# Mutations in a minibinder against a Saprospiraceae DUF2147 protein

The binder covers a patch of strands and loops on a DUF2147 domain-containing protein from a Saprospiraceae bacterium, where exposed hydrophobic side chains lie beside lysines and arginines. All structures and effects described here come from computational prediction rather than measurement, and real binding may differ.

Target sequence: MRALLIMIFATGALQLSGQSPIGVWKSIDDTDGKAKSHIEIFEQNGKLHGKVIKLLANADITHCHKCKDDRKGKSLVDMIIIKDMKSTDDAWDHGLILDPAKGKEYKCKISLKDENTLNVRGYIGQPIFGRTQHWYRVTDSE

Starting binder, 81 residues: QEDVDEEALKKYSPEELDKAFRDFLRDAGLEDSEENVEELLRLFPNAAEFYRFFDDFFQRTGGDFSPEDFREELRKYGESQ

A model of the two together, with the target as the first chain:
């Protein structure tokens, strides 16, 4: 039996793509509707984090001058702005998101609205006390 | 925000409401003392009422407010009752 005749197994695995927040996302500011950056969401030690990998033309700032921790004055490119997201039933929650323009962190919840749309919610106390942005998945052709 | 289910917020048990207020106070940089929790419980009979008050404040400030800013807003709300 030649392995070339078993190419069917490769197609089955491909149907599972796009069901995770992991990947590159275009961040959209909910106050002005403009794209600001590309954020790479990645997993480390069972938790999700988010790193700014690119600033777009409408980015408001390039450095976190208002940050109050070790990120103060640092370039936003390569900065971790989402950290310690823990898996829950249909979402990732209990992490932190930084607003670099204000230097303020909020509790964060993220979930897929669909394969290519991410709900990113920054909140205080309970998830209902906050604001949601919608980020859009960036594909390799972008 | 059309995503908020106010009917679910009205159904918070007293224990859930107490926890939600304590979680909020800590995250906002306020003490979760019995005094502060009791003031919130007095002003907001359920979580939906607090949500409406806070959502308006959060949107106006863009989430950029101090504990003192929140206390002042709460004081104004209490006086308007």
């Amino acid at each position: 039996m030649r392995a070339l005749l078993i190419m069917i197994f490769a197609t089955g695995a491909l149907q599972l793509s796009g069901q995770s927040p992991i990947g590159v996302w275009k961040s959209i500011d909910d106050t002005d509707g403009k794209a600001k950056s590309h954020i790479e969401i990645f997993e480390q030690n069972g938790k999700l984090h988010g790193k700014v990998i690119k600033l777009l033309a409408n980015a408001d700032i390039t450095h976190c001058h208002k940050c109050k921790d070790d990120r103060k004055g640092k370039s936003l490119v390569d900065m971790i702005i989402i950290k310690d997201m823990k898996s829950t039933d249909d979402a990732w929650d209990h992490g932190l998101i930084l607003d670099p323009a204000k230097g303020k962190e909020y509790k964060c919840k993220i979930s897929l609205k669909d394969e290519n749309t991410l709900n990113v919610r920054g909140y205080i106390g309970q998830p209902i006390f906050g604001r949601t942005q919608h980020w859009y998945r960036v594909t390799d052709s972008e | 925000q059309e995503d908020v289910d106010e009917e679910a917020l009205k159904k918070y048990s007293p224990e859930e409401l107490d926890k939600a207020f304590r979680d909020f106070l800590r995250d906002a940089g306020l003490e979760d003392s019995e005094e502060n929790v009791e003031e919130l419980l007095r002003l907001f009979p359920n979580a939906a009422e607090f949500y409406r008050f806070f959502d308006d404040f959060f949107q106006r400030t863009g989430g950029d407010f101090s504990p003192e800013d929140f206390r002042e807003e709460l004081r104004k709300y209490g006086e308007s009752q």

On the target, a loop presents I124, G125, Q126, I128 and F129. Strand residues K104, Y106, K107, R121 and R131 lie nearby, as does K102 in another loop. The starting binder meets the I124–F129 loop mainly with helix 2 (A20, D23, F24, D27) and helix 4 (F50, Y51, F54, F58). The binder loop after helix 4, G62 to F65, runs alongside target K102, K104 and Y106.

Each design is made from, and compared with, the reference, which is the best design up to that point and initially the starting binder. Mutations always refer to binder residues.

## Design 1: A20M/E38A/L41A

With A20M/E38A/L41A, the predicted affinity of the binder for the target rises. In helix 2, A20 reaches only target Q126, whereas the longer, flexible methionine also lies against F129. Positions 38 and 41, in helix 3, make no lasting contact with the target before or after. Elsewhere, binder E2 comes into contact with target R121.

Added nonpolar contact with F129 is a plausible source of the gain, but the three mutations arrive together and none can be credited alone. All three are carried forward in the new reference.

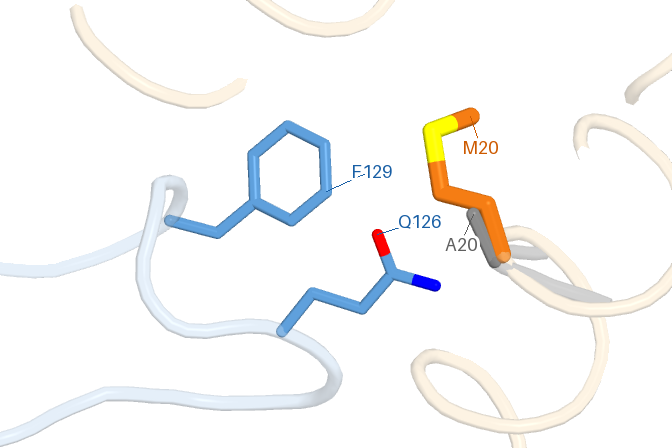
Close-up of A20M with target Q126 and F129, showing the old side chain in gray, the new one in orange and target residues in blue. Each close-up shows one of several predicted models, with close polar atoms joined by dashes; a bond that most other predictions lack is treated as absent in the text.

## Design 2: G62Q

It seems from the prediction that G62Q, when placed in the reference, is inconsequential for binding. This loop position hydrogen-bonds to target K102 through the backbone, and glutamine keeps the bond, which presumably explains why adding a side chain matters little. Binder E2 loses its packing against target R121 at no evident cost. The reference is unchanged.

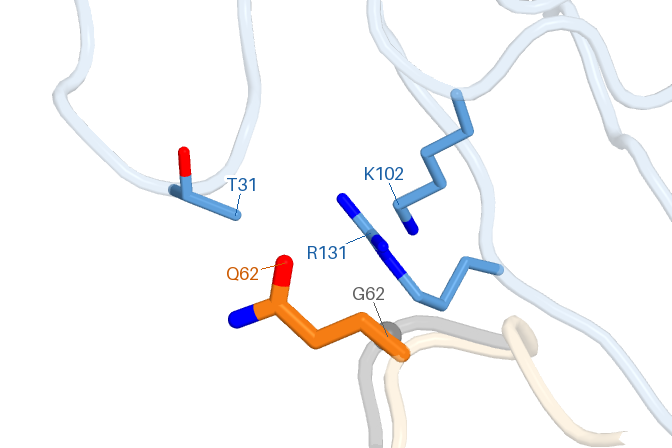
Close-up of G62Q with target T31, K102 and R131.

## Design 3: F54R

F54R is expected to weaken the complex with the target greatly. In the reference, F54 of helix 4 rests against target I124 and F129. The mutant cannot be placed reliably on the target, so its contacts are unknown. A likely cause is that arginine brings a charge to a hydrophobic contact, on a surface already rich in positive residues. F54 is retained.

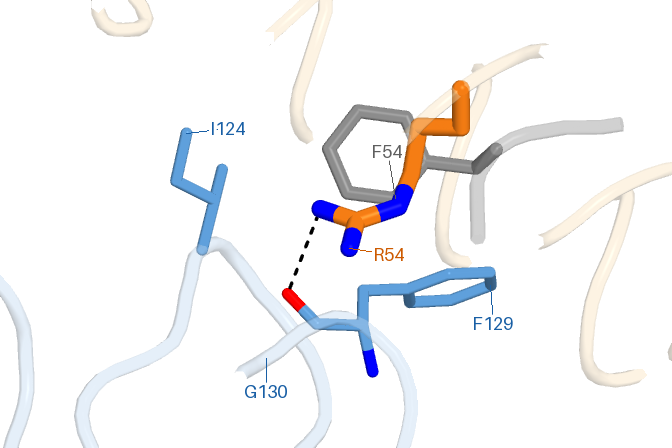
Close-up of F54R with target I124, F129 and G130.

## Design 4: K19L/F58D/G63S

With K19L/F58D/G63S, the computed affinity stays about where it was. Position 19 in helix 2 only grazes target Q126, as either lysine or leucine. F58 in helix 4 spans target Y106, I124, G130 and R131, and aspartate keeps only the contact with R131. In the loop, S63 retains the backbone hydrogen bond to Y106, exchanges the one to K104 for one to K102, and adds a hydrogen bond to R131. Binder F24 gains contact with F129, while E2 loses its packing against R121.

New polar contacts in this basic region may offset the loss of the aromatic ring, although the individual effects cannot be separated. The mutations are not carried forward.

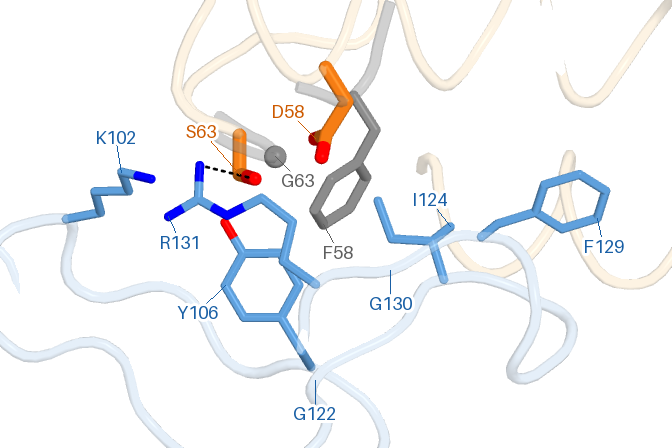
Close-up of F58D and G63S with target K102, Y106, G122, I124, F129, G130 and R131.

## Design 5: F58L/G62S/F65Y

In the model, F58L/G62S/F65Y appears unfavorable to binding. L58 still meets target G130 and R131 but no longer reaches Y106 or I124. S62 loses the backbone hydrogen bond to K102 and only brushes T31, K102 and R131. F65, which hydrogen-bonds to K104 through the backbone and sits against I124, gives way to a tyrosine that is marginal to both. Binder G63 also loses its bond to Y106 and E2 its salt bridge with R121, although F24 gains contact with F129.

Since design 4 tolerates the loss of F58 while keeping backbone bonds from the loop, loosening of that loop is a reasonable explanation here. The reference stands.

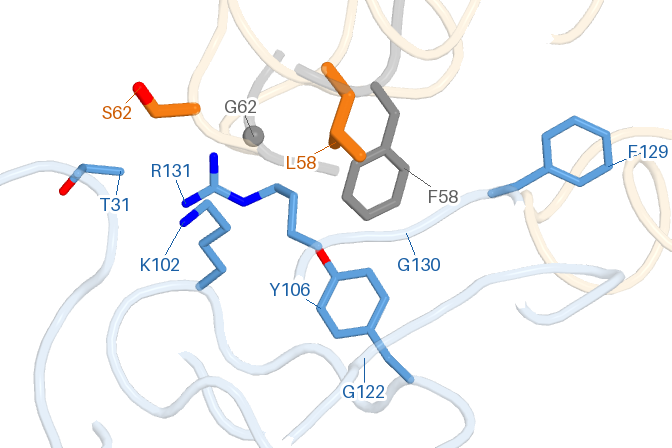
Close-up of F58L and G62S with target T31, K102, Y106, G122, F129, G130 and R131.

## Design 6: D23A/F24D/Y51R

D23A/F24D/Y51R is predicted to weaken the complex severely, and no dependable binding mode emerges. In the reference, D23 lies against target G125, F24 against I124, and Y51 of helix 4 against I128 and F129. Replacing two aromatic side chains with charged ones probably suits this hydrophobic loop poorly, but the blame cannot be assigned to one mutation. None is kept.

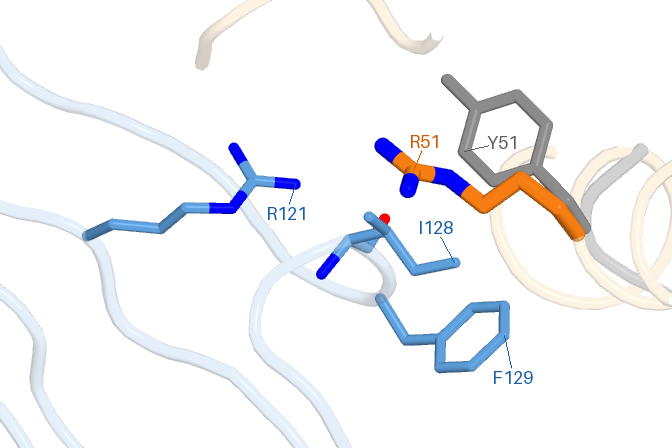
Close-up of Y51R, with the variant laid onto the pose of the reference, showing target R121, I128 and F129.

## Design 7: E2S/D27E/A28F

With E2S/D27E/A28F, the modelled affinity falls sharply, and the position of the binder becomes uncertain. In the reference, E2 forms a salt bridge with target R121 and a hydrogen bond to T132. D27 in helix 2 fits against K107, I124 and G125, with a salt bridge to K107 and a hydrogen bond to the G125 backbone. A28 is only just in reach of I124.

Serine removes a charge, glutamate lengthens a closely fitted side chain, and phenylalanine adds bulk beside it. Any of these could contribute, and the reference is retained.

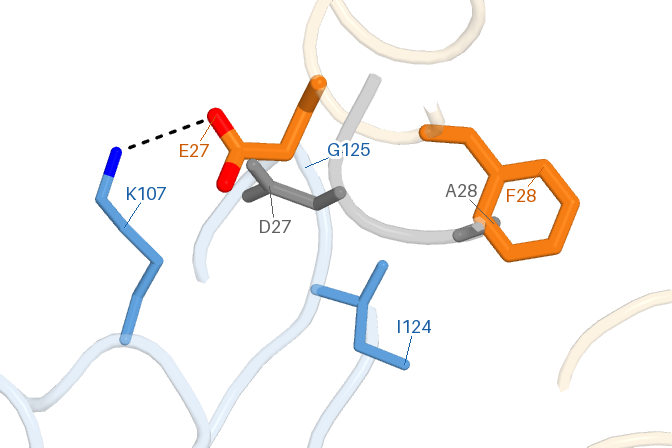
Close-up of D27E and A28F with target K107, I124 and G125.

## Design 8: L9F/A28S/G62N

The prediction suggests that L9F/A28S/G62N is highly unfavorable to binding, and it gives no trustworthy arrangement of the complex. In the reference, L9 of helix 1 contacts target I128, A28 skirts I124, and G62 makes its backbone bond to K102. The mutations enlarge the first residue, make the second polar and add a side chain to the third. Design 2 shows that position 62 need not be glycine, but the contacts do not identify the cause here. The mutations are dropped.

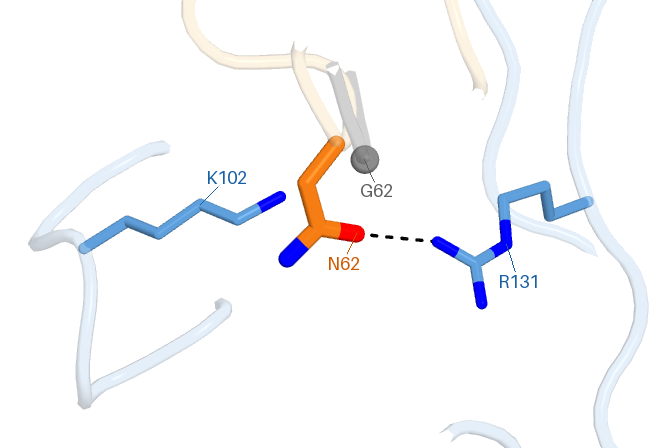
Close-up of G62N with target K102 and R131.

## Design 9: D23N/F50M/F54L

D23N/F50M/F54L is expected to destabilize the complex greatly, leaving its geometry unresolved. Asparagine removes the charge of D23, next to target G125. The other mutations remove the rings of F50 and F54, both of which contact target F129. Because methionine and leucine are still nonpolar, hydrophobicity alone may be insufficient there, although D23N could share the responsibility. The reference is unchanged.

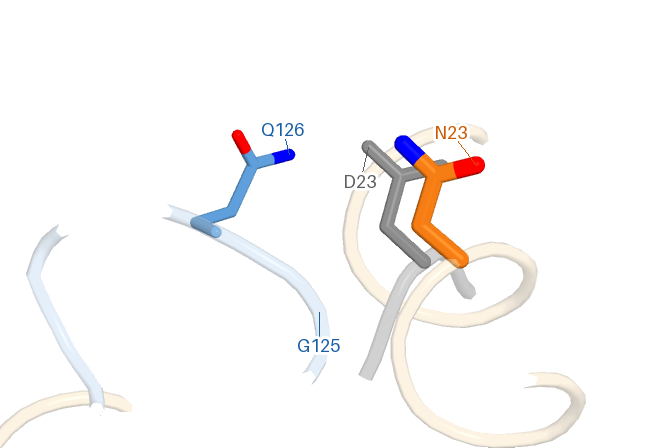
Close-up of D23N with target G125 and Q126.

## Design 10: F54Y

With F54Y, the predicted affinity falls. Tyrosine keeps the contact with target F129 but loses the one with I124, and nearby binder F58 comes away from I124 and G130. The only chemical difference is a hydroxyl group, so the site seems to have little tolerance for extra length or polarity. The loss is smaller than with arginine, consistent with the ring preserving part of the fit. F54 stays.

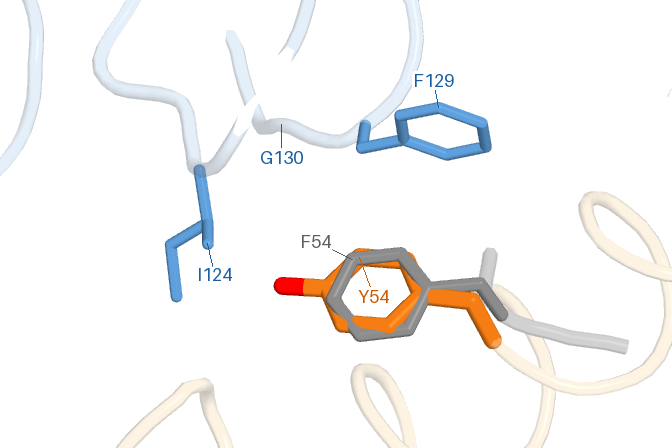
Close-up of F54Y with target I124, F129 and G130.

## Design 11: F24N/T61Y/D64E

F24N/T61Y/D64E appears, by computation, to make little difference to binding. F24 contacts target I124, whereas the smaller asparagine contacts F129. T61, at the end of helix 4, has a marginal contact with K102 that tyrosine does not sustain, and E64 lies against K102 as D64 does. Binder E2 loses both its packing and its salt bridge with R121.

In this combination at least, neither a ring at position 24 nor the E2 salt bridge seems necessary. The mutations are not adopted.

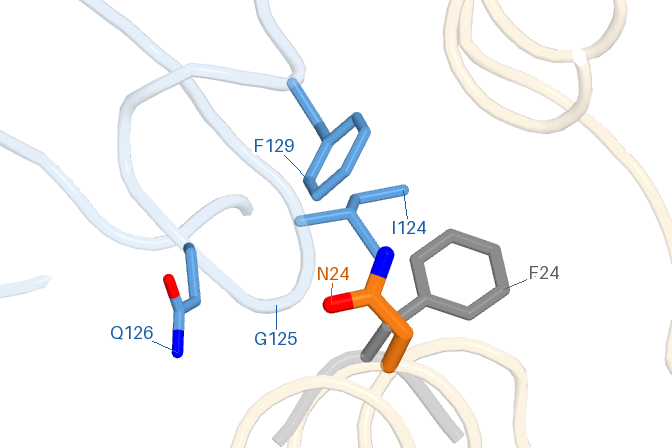
Close-up of F24N with target I124, G125, Q126 and F129.

## Design 12: M20L

M20L is expected to leave the complex essentially unchanged. Leucine reaches target Q126 and F129 just as methionine does, suggesting that either medium-sized nonpolar side chain can fill this space. The packing of binder E2 against R121 again disappears with little consequence. M20 remains in the reference.

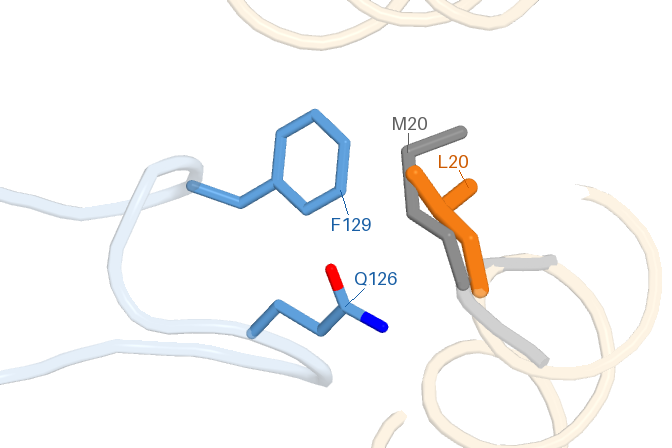
Close-up of M20L with target Q126 and F129.

## Design 13: F24W

With F24W, the computed affinity drops steeply. Tryptophan keeps the contact with target I124 and adds F129, and the only loss is the packing of E2 against R121, which other designs tolerate. The contacts therefore do not explain the result. One possibility, consistent with the tolerance of the smaller asparagine, is that the indole ring crowds the space between helix 2 and the target loop. The mutation is not kept.

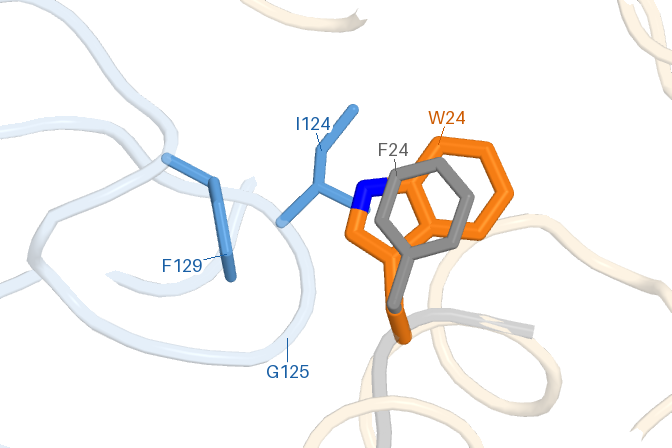
Close-up of F24W with target I124, G125 and F129.

## Design 14: D27E

It seems that D27E, placed alone in the reference, is strongly unfavorable to predicted binding. Glutamate retains the contacts with target K107, I124 and G125, including the salt bridge and the hydrogen bond to the G125 backbone. Only the contact of binder D23 with G125 is lost, a small change for so large an effect.

The extra methylene may push helix 2 away from the loop or strain the polar contacts. This mutation could by itself account for much of the decline in design 7. D27 is retained.

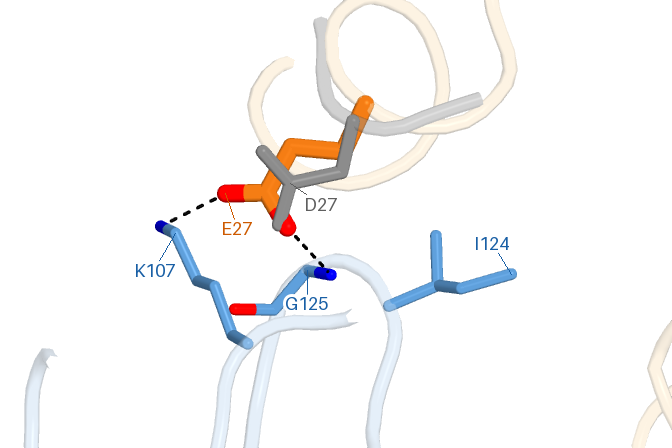
Close-up of D27E with target K107, I124 and G125.

## Design 15: Q59E

Q59E is expected to strengthen the complex with the target. Q59 in helix 4 hydrogen-bonds to the backbone of target G130 and lies against R131. Glutamate replaces these contacts with a salt bridge to R131. Binder D55, a helical turn away, also gains a salt bridge and a backbone hydrogen bond with R131, while E2 loses its packing against R121.

The two side chains are nearly the same size, so charge complementarity is the likely benefit. Q59E is carried forward in the new reference.

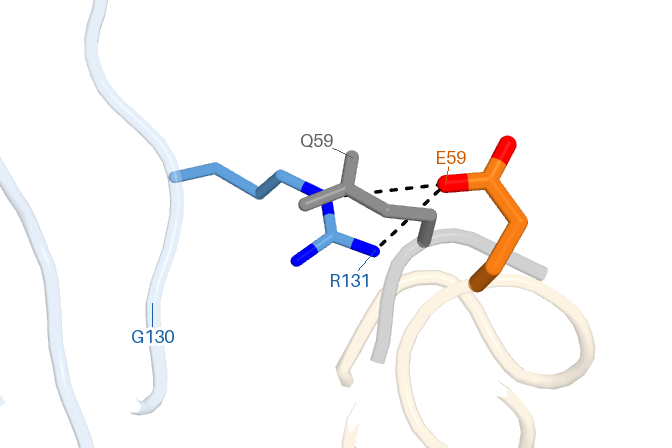
Close-up of Q59E with target G130 and R131.

## Design 16: G62Q

With G62Q in the reference that now contains E59, the predicted affinity stays about level. As in design 2, the backbone hydrogen bond to target K102 persists and the glutamine side chain adds no steady contact. G62 is kept.

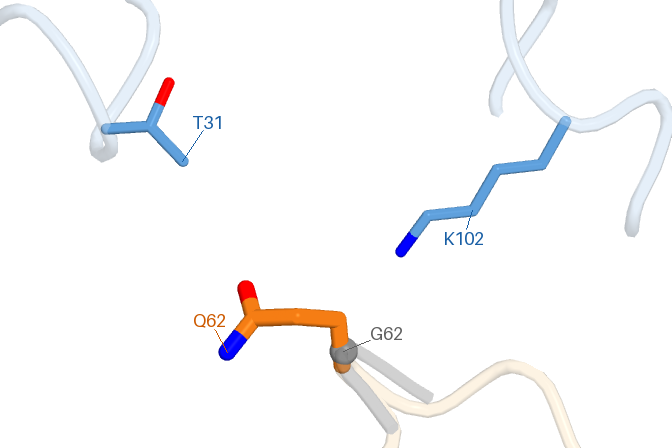
Close-up of G62Q with target T31 and K102.

## Design 17: F24V

In the prediction, F24V appears favorable to binding. Valine gives up the contact of F24 with target I124 and meets F129 instead. Binder D23 gains contact with Q126 and F58 with F129, although D55 loses its interactions with R131.

A compact nonpolar side chain may let both helices settle more closely around the target loop. That reading fits the large penalty for tryptophan and the tolerance of asparagine, which is small but polar. F24V joins the reference.

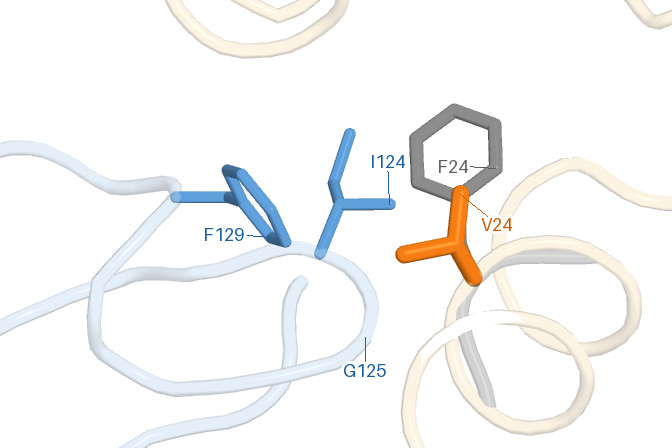
Close-up of F24V with target I124, G125 and F129.

## Design 18: K19R/D27P/F54H

K19R/D27P/F54H is expected to weaken the complex greatly, and the binder has no well-defined placement. K19 is peripheral, with only slight contact to target Q126. Proline at position 27 cannot reproduce the bonds to K107 and G125 and is likely to distort helix 2. Histidine puts a polar ring where F54 meets I124 and F129. Both positions are sensitive to single mutations, making them the more probable causes. The reference stands.

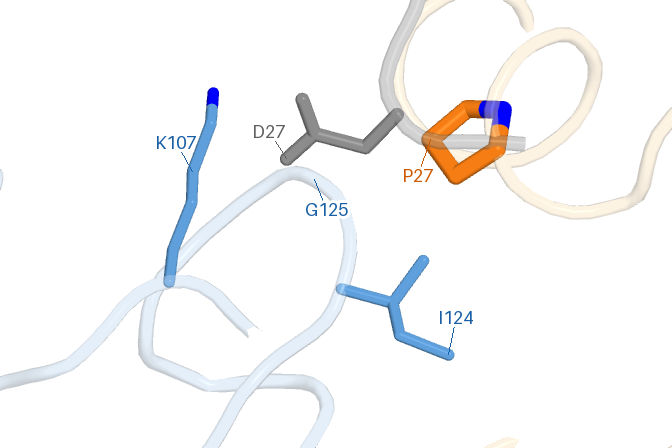
Close-up of D27P with target K107, I124 and G125.

## Final design and what the target favors

The best design overall is design 17, which differs from the starting binder by A20M/F24V/E38A/L41A/Q59E. It is predicted to bind far better than the start, and its interface is modelled with confidence.

Final sequence: QEDVDEEALKKYSPEELDKMFRDVLRDAGLEDSEENVAELARLFPNAAEFYRFFDDFFERTGGDFSPEDFREELRKYGESQ

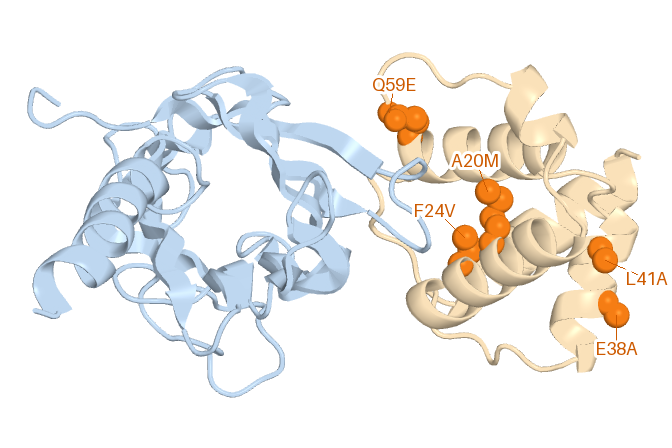
The whole final complex, with the target in pale blue, the binder in pale orange and side chains that differ from the start as orange spheres.

The predictions favor a fitted hydrophobic pocket around target F129, formed by binder M20, V24, F50, Y51, F54 and F58, with Y51 also covering I128, and F54 and F58 covering I124. Position 54 does best with phenylalanine, position 24 with a small nonpolar residue such as valine, and position 20 equally well with methionine or leucine. Aromatic residues at 50 and 51 are prudent to keep, although they are mutated only in combinations.

Among polar contacts, the predictions favor aspartate at 27, which links target K107 and the G125 backbone, with D23 hydrogen-bonding to Q126. They also favor glutamate at 59 near R131, though its salt bridge is not among the main contacts of the final model. The loop from 62 to 65 appears to contribute largely through backbone hydrogen bonds to K102, K104 and Y106, and it tolerates glutamine at 62. The contact of binder E2 with R121 seems dispensable.

The changes to avoid, according to the predictions, are charge or added polarity at 54, extra bulk at 24, a longer acid at 27, and combinations that pull the binder loop away from the target.